How can an antibody grip a surface that mixes arginines, exposed backbone and small hydrophobic patches? Charged and polar groups give up water on binding and need partners in return, while nonpolar groups need a close fit. The target here is a lysidine-tRNA(Ile) synthetase C-terminal domain-containing protein from unclassified Candidatus Rokubacteria, and the binder is an antibody Fv.

Target sequence: MSGPRLRLSTRRAPALAPRTLVPPARLALPEIGRTLEARVLDARDYAIPRGPDRVAFDADALPGALAVRCRRAGDRFTPFGGGERRLKTFLIDAKVPRWERGRVPLVEAAGAILWVAGFRRGALAPVTAASRRVLELALSPPALPR

Starting binder: VH: QVQLQESGPGLVKPSETLSLTCTVSGGSISSSDYGWGWIRQPPGKGLEWIGSIYYDRSTNYNPSLKSRVTISVDTSKNQFSLKMNSMTAADTAVYYCARIDQFYEIGGIIYDGLTFDYWGQGTLVTVSS VL: QSALTQPPSVSGAPGQRVAISCTGSSASDERYGFIHWYQQLPRTAPKLLIYGSKGRTSGVPDRFSGSQSGTSASLVITGLQPEDEADYFCQSYDTIKNITVFGTGTKVTVL

Predicted starting complex, target first:
């Protein structure tokens, strides 16, 4: 067999490109092979399944447009029930694998991180007794292997 | 069924550091469903939240105490701990550890919450020379 | 101040109704989450009694009920029993300051 002209291709997994999310919507994230789904629901009949891939917020406490992006240097995050902290330290302490940290979707509302998708909801816009509408965010399919 | 038990000294001298440990049994301190809190009650007075810690090591503290409080976890022993520096007589209290449920359910509907659903029996800490 | 104010004490005879209020001191500028209630029997640890403003913890009699409107909440005990003599605390999460707040506490005396 003659010697082929074989070229080695180096491809790095693409970083998550920034996007706008206007609920209700389905937002494809092909860089990570997942879809971010946003639904607006009546709070009276809402039931949140437990799990890291689905979260709920008071829709009326949020802006109509959200941002979806990857992390940036200097990002800060306030976990629900916790205090504000550097996102970098949060990702380490939550045991997010190093190779995944730049690919974790961050849902942002008015400059603040609302959800570290698949890992931890932020402290903003909790569902309360006064809530009328719920914004549900869901990440599908299940997380990629580590 | 989850159970919590405080342990540590009952007597602390003024200016010294209080160190308390809460041992959790019947559940995992590493669960992402729960947080772990310290609450104190001076004799004859109300409850004061000291601070909380979660599986991801996120902490939050009462602003009036923040400068002298550290809460930590030891997952190998299924324990979390309180250190409080610079103790004074005003810090004499019963100290409770408690589990924090980040959610609660009413009639099949799940709500955001931060309830203290299981408590230790409490331990009296007296600050005296 | 981020505080939940309760009356220091209430009293009633057996069989009567008592109500305990829980009110946010800075309600106009702050938004509390759901109000939860704890019962502390003499010489015991507090116990979660009512959660999410109205949910009863397992084993709590239906004579205990809770309600909430905004930053104001109420715990009502109907058919008051001698064993209801205890301290009662409300608690919430201050969603603006991102901290846990307990109420000032109410002693219920059964006459």
């Amino acid at each position: 067999m003659s010697g082929p002209r074989l070229r080695l291709s180096t491809r790095r997994a693409p970083a998550l490109a920034p996007r706008t999310l206007v609920p209700p919507a389905r937002l494809a994230l092909p860089e990570i092979g997942r879809t971010l789904e946003a639904r607006v629901l009546d709070a009276r009949d809402y039931a949140i399944p437990r799990g890291p891939d689905r979260v709920a917020f008071d829709a009326d406490a949020l802006p109509g447009a959200l941002a979806v992006r990857c992390r940036r240097a200097g990002d800060r995050f306030t976990p629900f029930g916790g205090g504000e902290r550097r996102l970098k330290t949060f990702l380490i302490d939550a045991k997010v694998p190093r190779w995944e940290r730049g690919r974790v979707p961050l849902v942002e509302a008015a400059g603040a991180i609302l959800w570290v998708a698949g890992f931890r909801r932020g402290a903003l816009a909790p569902v309360t007794a006064a809530s009328r509408r719920v914004l549900e965010l869901a990440l599908s399919p299940p997380a990629l292997p580590r | 069924q989850v159970q919590l038990q405080e342990s540590g000294p009952g007597l602390v001298k003024p200016s010294e550091t209080l160190s308390l440990t809460c041992t959790v049994s019947g559940g995992s301190i590493s669960s992402s469903d729960y947080g772990w809190g310290w609450i104190r009650q001076p004799p004859g007075k109300g409850l004061e939240w000291i601070g909380s810690i979660y599986y991801d090591r996120s902490t939050n503290y009462n602003p009036s105490l923040k400068s002298r409080v550290t809460i930590s976890v030891d997952t190998s022993k299924n324990q979390f701990s309180l250190k409080m520096n610079s103790m004074t007589a005003a810090d004499t209290a019963v100290y409770y550890c408690a589990r924090i449920d980040q959610f609660y359910e009413i009639g099949g509907i799940i709500y955001d919450g931060l309830t203290f659903d299981y408590w230790g029996q409490g331990t009296l800490v007296t600050v005296s020379s | 101040q981020s505080a939940l104010t309760q009356p220091p004490s209430v009293s009633g005879a057996p069989g009567q109704r008592v109500a305990i209020s829980c009110t946010g001191s800075s309600a106009s500028d702050e938004r509390y989450g759901f109000i939860h209630w704890y019962q502390q029997l003499p010489r015991t640890a507090p116990k979660l009694l009512i959660y999410g403003s109205k949910g009863r913890t397992s084993g709590v009699p239906d004579r205990f009920s809770g309600s909430q409107s905004g930053t104001s909440a109420s715990l009502v005990i109907t058919g008051l029993q001698p064993e209801d003599e205890a301290d009662y605390f409300c608690q919430s999460y201050d969603t603006i300051k991102n901290i846990t707040v307990f109420g000032t506490g109410t002693k219920v005396t059964v006459l």

All structures and effects on binding are computed estimates, not measurements. Numbering is sequential along each chain. HC and LC mark the binder's heavy and light chains, and unmarked residues are the target's. Each variant is compared with the reference, the best design so far.

## Variant 1

How do HC Tyr55Arg and HC Asn60Tyr together affect affinity? Predicted affinity decreases sharply.

In the reference's CDR-H2, HC Tyr55 hydrogen-bonds to the Phe119 backbone and rests against Arg120, while HC Asn60 lies on Gly82 and Gly83. The variant has no reliable docked structure. An arginine beside Arg120 may be repelled, but neither mutation can be blamed individually.

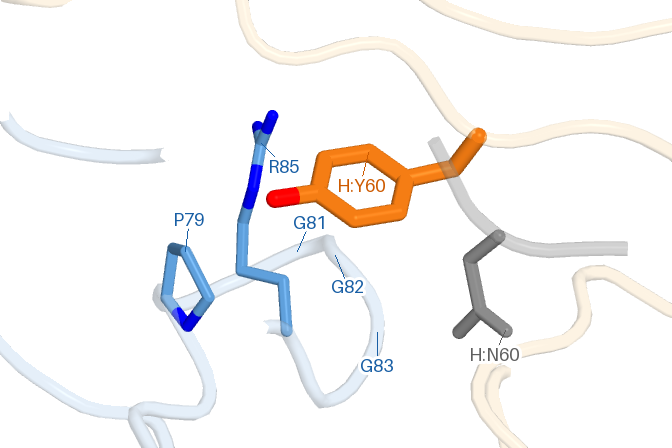
HC Asn60Tyr near Pro79, Gly81, Gly82, Gly83 and Arg85, with the old side chain gray, the new one orange and target residues blue. Here and below, any dashes link polar atoms that lie close in one sampled model; only those that persist from model to model count as bonds in the text.

## Variant 2

Assume HC Leu114Phe and LC Arg31Ile are introduced: is binding predicted to drop? No, it is predicted to stay level.

In CDR-H3, HC Phe114 covers Phe80 and Gly81 as the leucine does, suggesting that either hydrophobe fits. Neither residue at LC 31, in CDR-L1, holds a lasting target contact. The HC Asp33 salt bridge to Arg50 and the LC Tyr93 packing against Gly81 disappear without evident net cost.

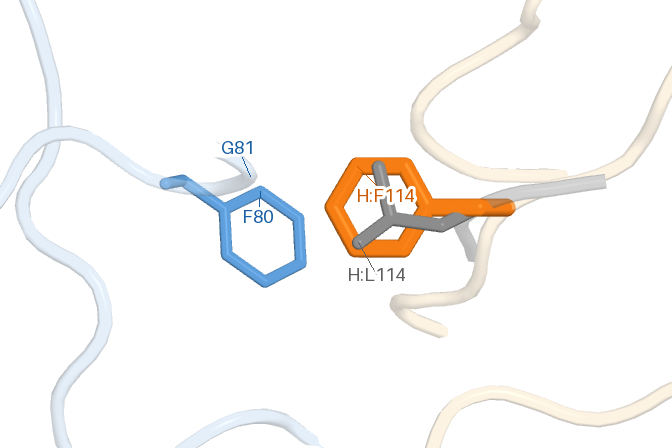
HC Leu114Phe beside Phe80 and Gly81.

## Variant 3

Would the binder bind better or worse after HC Asp56Arg? Far worse, according to the prediction.

HC Asp56, in CDR-H2, forms a salt bridge with Arg120 and sits against Phe90 and Ala94. With arginine, the binder finds no dependable placement. Reversing the charge plausibly turns attraction into repulsion.

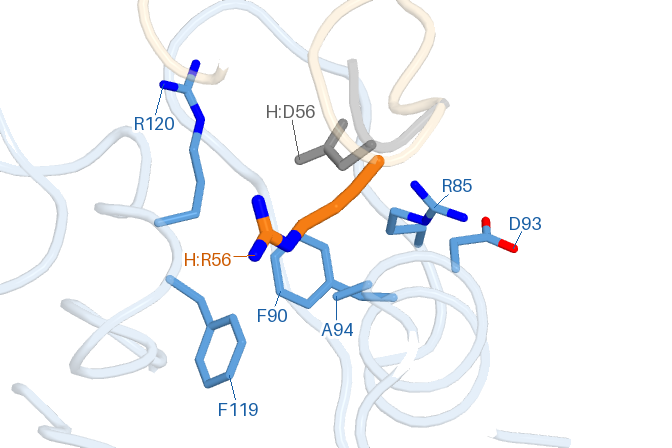
HC Asp56Arg among Arg85, Phe90, Asp93, Ala94, Phe119 and Arg120.

## Variant 4

What does HC Tyr54Arg do to affinity? It lowers predicted affinity greatly.

The CDR-H2 tyrosine lies against Gly81, whose lack of a side chain lets a ring approach the backbone closely. Arginine leaves the binding geometry uncertain, perhaps because it removes that ring and brings positive charge near Arg120.

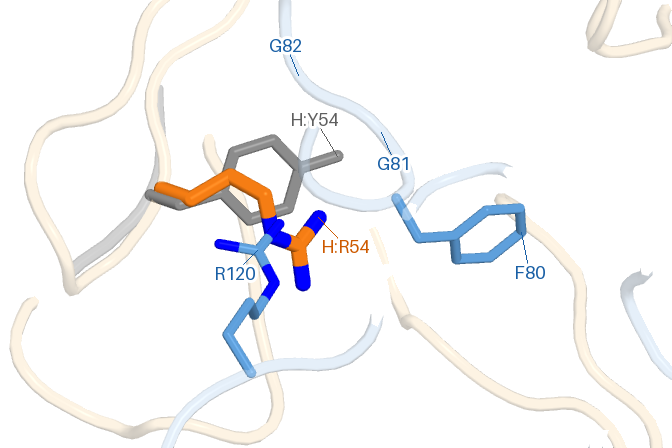
HC Tyr54Arg near Phe80, Gly81, Gly82 and Arg120.

## Variant 5

What effect does HC Asp56Ser have? Computed affinity decreases steeply.

Serine is small and neutral, so neither crowding nor repulsion is likely, yet no convincing complex emerges. Losing the carboxylate that pairs with Arg120 seems to be damaging in itself.

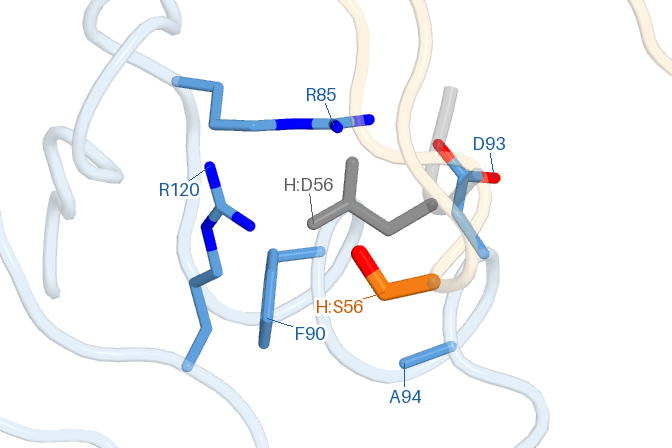
HC Asp56Ser with Arg85, Phe90, Asp93, Ala94 and Arg120.

## Variant 6

Suppose HC Gly108Met is introduced: is binding expected to drop? No, it is expected to hold steady.

Glycine and methionine alike only graze Ala47. This CDR-H3 position appears to sit at the rim, where a longer side chain finds little to grip. The starting design remains the reference.

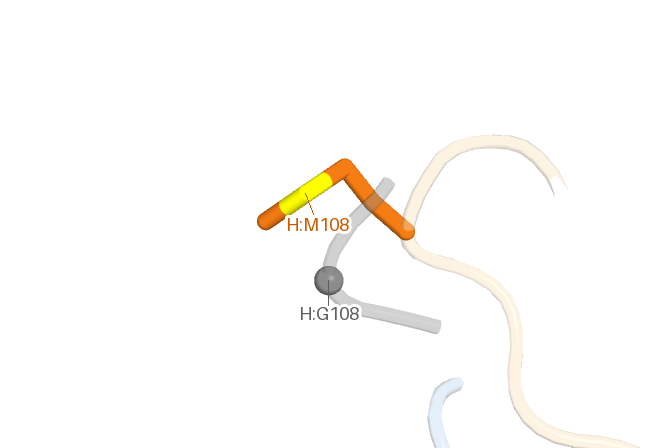
HC Gly108Met, with no target residue close enough to be drawn.

## Variant 7

Would binding be better or worse after HC Asp33Gln? Neither, as the prediction is similar.

The CDR-H1 aspartate forms a salt bridge with Arg50, whereas glutamine makes no persistent contact. HC Phe103 also leaves Arg50, and HC Tyr55 picks up Ala94. This bridge seems dispensable, possibly because HC Asp101 also pairs with Arg50.

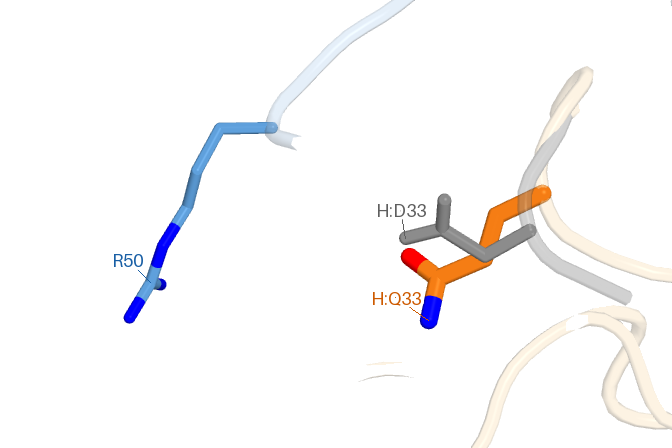
HC Asp33Gln and Arg50.

## Variant 8

What does HC Asp56Trp do to affinity? It lowers predicted affinity drastically.

Tryptophan might extend the aspartate's contact with Phe90 and Ala94, but it cannot form the salt bridge, and the complex cannot be modelled with confidence. Basic, small polar and aromatic replacements all point to a need for negative charge facing Arg120.

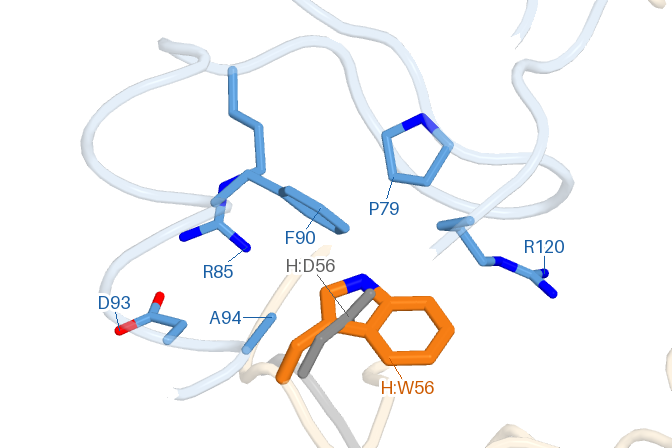
HC Asp56Trp among Pro79, Arg85, Phe90, Asp93, Ala94 and Arg120.

## Variant 9

How do HC Phe103Tyr and HC Tyr111Phe together affect affinity? Predicted affinity increases.

Both lie in CDR-H3. HC Tyr103 keeps the ring contact with Arg50. HC Phe111 settles against Val127, Thr128 and Ala129, where the tyrosine has no stable contact, while LC Phe34 gives up Thr128. Shedding a hydroxyl may help the ring lie on this largely nonpolar stretch, though neither mutation is tested alone. Both enter the reference.

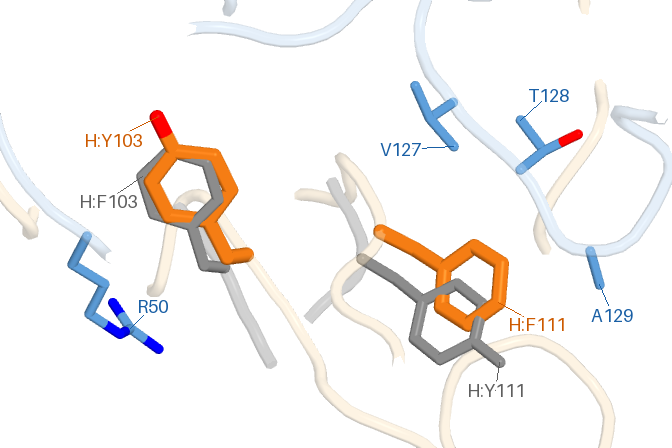
HC Tyr111Phe and HC Phe103Tyr with Arg50, Val127, Thr128 and Ala129.

## Variant 10

If HC Gln102Gly is introduced, is binding predicted to drop? Yes, it is predicted to fall.

The glutamine hydrogen-bonds to Arg120, which glycine no longer reaches. HC Tyr55 also slips off Arg120, and LC Phe34 replaces HC Phe111 on Thr128 and Ala129. The lost bond, and perhaps a floppier CDR-H3, could explain the decline.

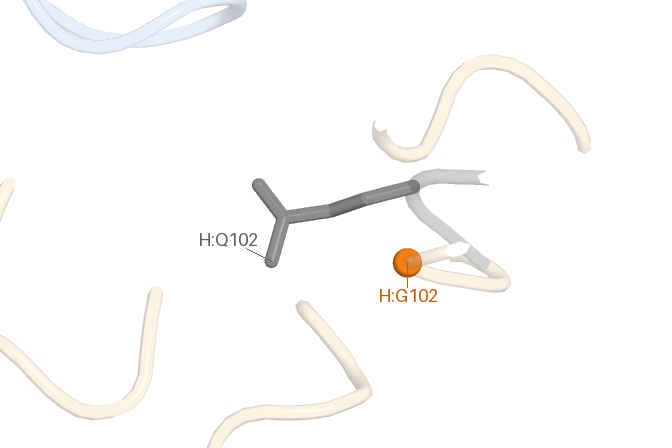
HC Gln102Gly, with the old binder laid onto the new pose and no target residue near enough to draw.

## Variant 11

Would the binder bind better or worse after HC Tyr54Leu? Much worse, the modelling suggests.

Leucine still touches Gly81, but neighbouring HC Tyr55 loses both its hydrogen bond to Phe119 and its packing on Arg120. New contacts, from HC Ile109 to Ala47 and from LC Phe34 to Thr128 and Ala129, do not compensate. Since arginine also fares badly, the tyrosine's flat ring probably helps position CDR-H2.

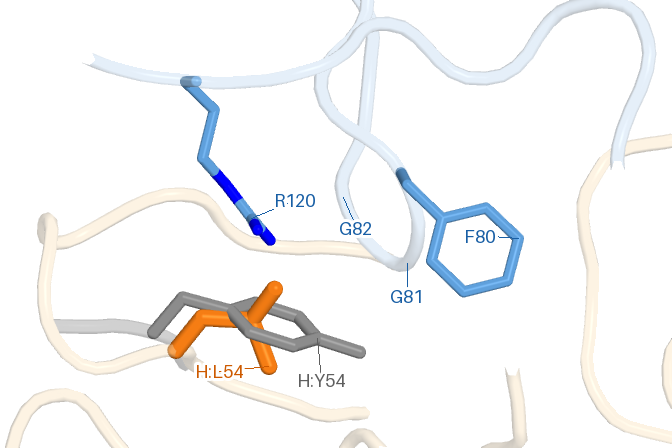
HC Tyr54Leu near Phe80, Gly81, Gly82 and Arg120.

## Variant 12

What does LC Glu30Arg do to affinity? It raises predicted affinity.

The CDR-L1 glutamate has no consistent partner, but arginine forms a salt bridge with Asp58. Positive charge likely suits this acidic edge of the site. Elsewhere, HC Tyr55 shifts from Arg120 to Ala94, HC Ile109 meets Ala47, LC Asp29 meets Ala130, and HC Phe111 leaves Val127 and Thr128. This variant becomes the reference.

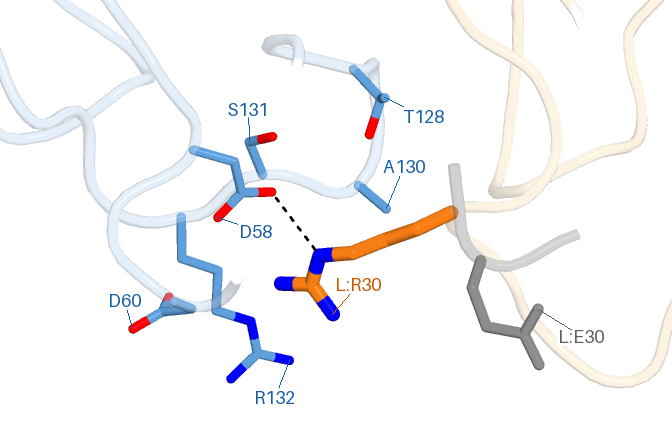
LC Glu30Arg near Asp58, Asp60, Thr128, Ala130, Ser131 and Arg132, with the old binder laid onto the new pose.

## Variant 13

What effect does LC Phe34Asp have? Computed affinity increases.

In CDR-L1, the phenylalanine covers Val127, Thr128 and Ala129. Aspartate keeps the latter two and adds a hydrogen bond to the Ala129 backbone. HC Phe111 regains Val127, so the smaller residue may both satisfy a backbone group and free room for that ring. Among other shifts, HC Tyr55 returns to Arg120 and HC Asp112 loses packing against Arg121. The mutation is carried forward.

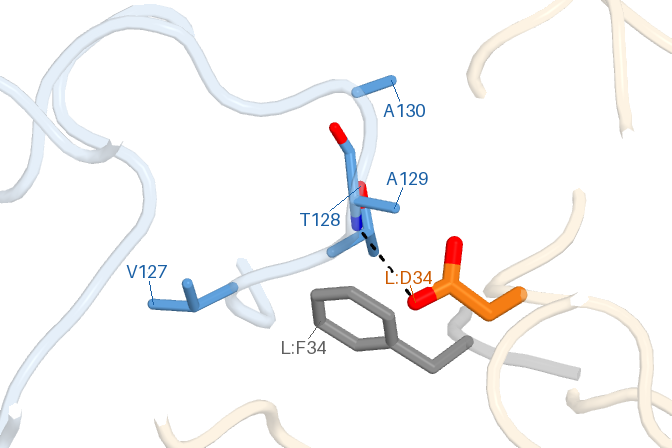
LC Phe34Asp beside Val127, Thr128, Ala129 and Ala130.

## Variant 14

Assume HC Asn60Tyr is introduced alone: is binding predicted to drop? Yes, a drop is predicted.

Tyrosine keeps the contact with Gly82 and Gly83 but lacks the hydrogen bond that asparagine now makes to the Gly81 backbone. The bonds from HC Ser58 to Arg85 and HC Gln102 to Arg120 also vanish, although HC Ile110 gains contacts with Pro49 and Arg50. A compact amide seems to fit this loop better than a bulky ring.

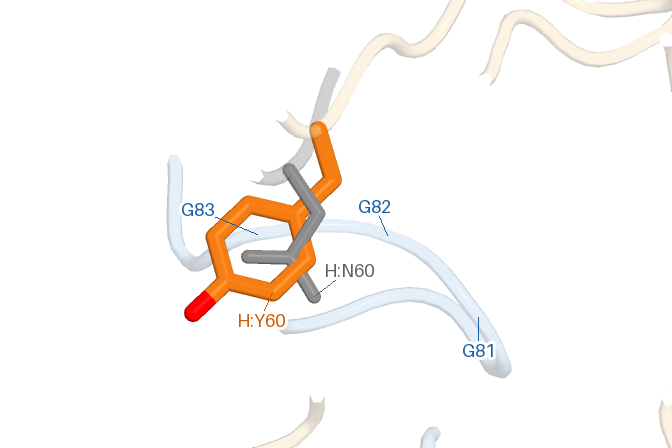
HC Asn60Tyr against Gly81, Gly82 and Gly83.

## Variant 15

Would binding be better or worse after HC Leu114Asp? Far worse, by prediction.

Leucine covers Phe80 and Gly81, and with aspartate no trustworthy bound arrangement is found. Given that phenylalanine is tolerated in variant 2, the likely problem is burying a charge against a nonpolar surface.

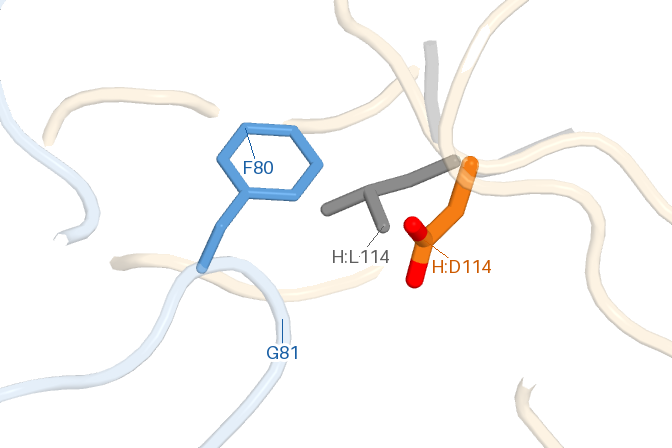
HC Leu114Asp beside Phe80 and Gly81.

## The best design

Variant 13 is the best overall, combining HC Phe103Tyr, HC Tyr111Phe, LC Glu30Arg and LC Phe34Asp. Its interface is modelled with confidence, and it is predicted to bind far better than the starting design.

Final sequence: VH: QVQLQESGPGLVKPSETLSLTCTVSGGSISSSDYGWGWIRQPPGKGLEWIGSIYYDRSTNYNPSLKSRVTISVDTSKNQFSLKMNSMTAADTAVYYCARIDQYYEIGGIIFDGLTFDYWGQGTLVTVSS VL: QSALTQPPSVSGAPGQRVAISCTGSSASDRRYGDIHWYQQLPRTAPKLLIYGSKGRTSGVPDRFSGSQSGTSASLVITGLQPEDEADYFCQSYDTIKNITVFGTGTKVTVL

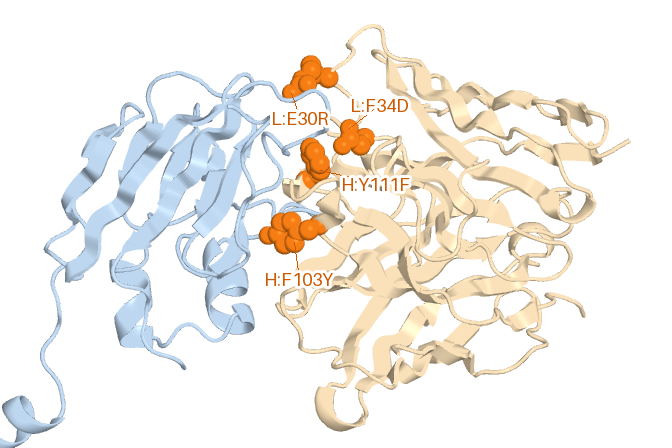
The whole final complex, with the target pale blue, the binder pale orange and side chains that differ from the start as orange spheres.

## What this target wants

The predictions favor an interface anchored on Arg120 and the loop from Phe80 to Gly83. Arg120 is best met by aspartate at HC 56 and a hydrogen-bonding glutamine at HC 102, with HC Tyr55 alongside. The loop suits tyrosine at HC 54, asparagine at HC 60 and a hydrophobe at HC 114.

Along Val127 to Ala129, they favor a small hydrogen-bond acceptor at LC 34 and phenylalanine at HC 111, the latter tested only with HC Tyr103. Arginine at LC 30 complements Asp58, while HC 33 and HC 108 appear more forgiving.

The changes to avoid, on these predictions, are removing the acid or adding positive charge near Arg120, stripping the ring from HC 54, adding bulk at HC 60 and burying a charge against Phe80.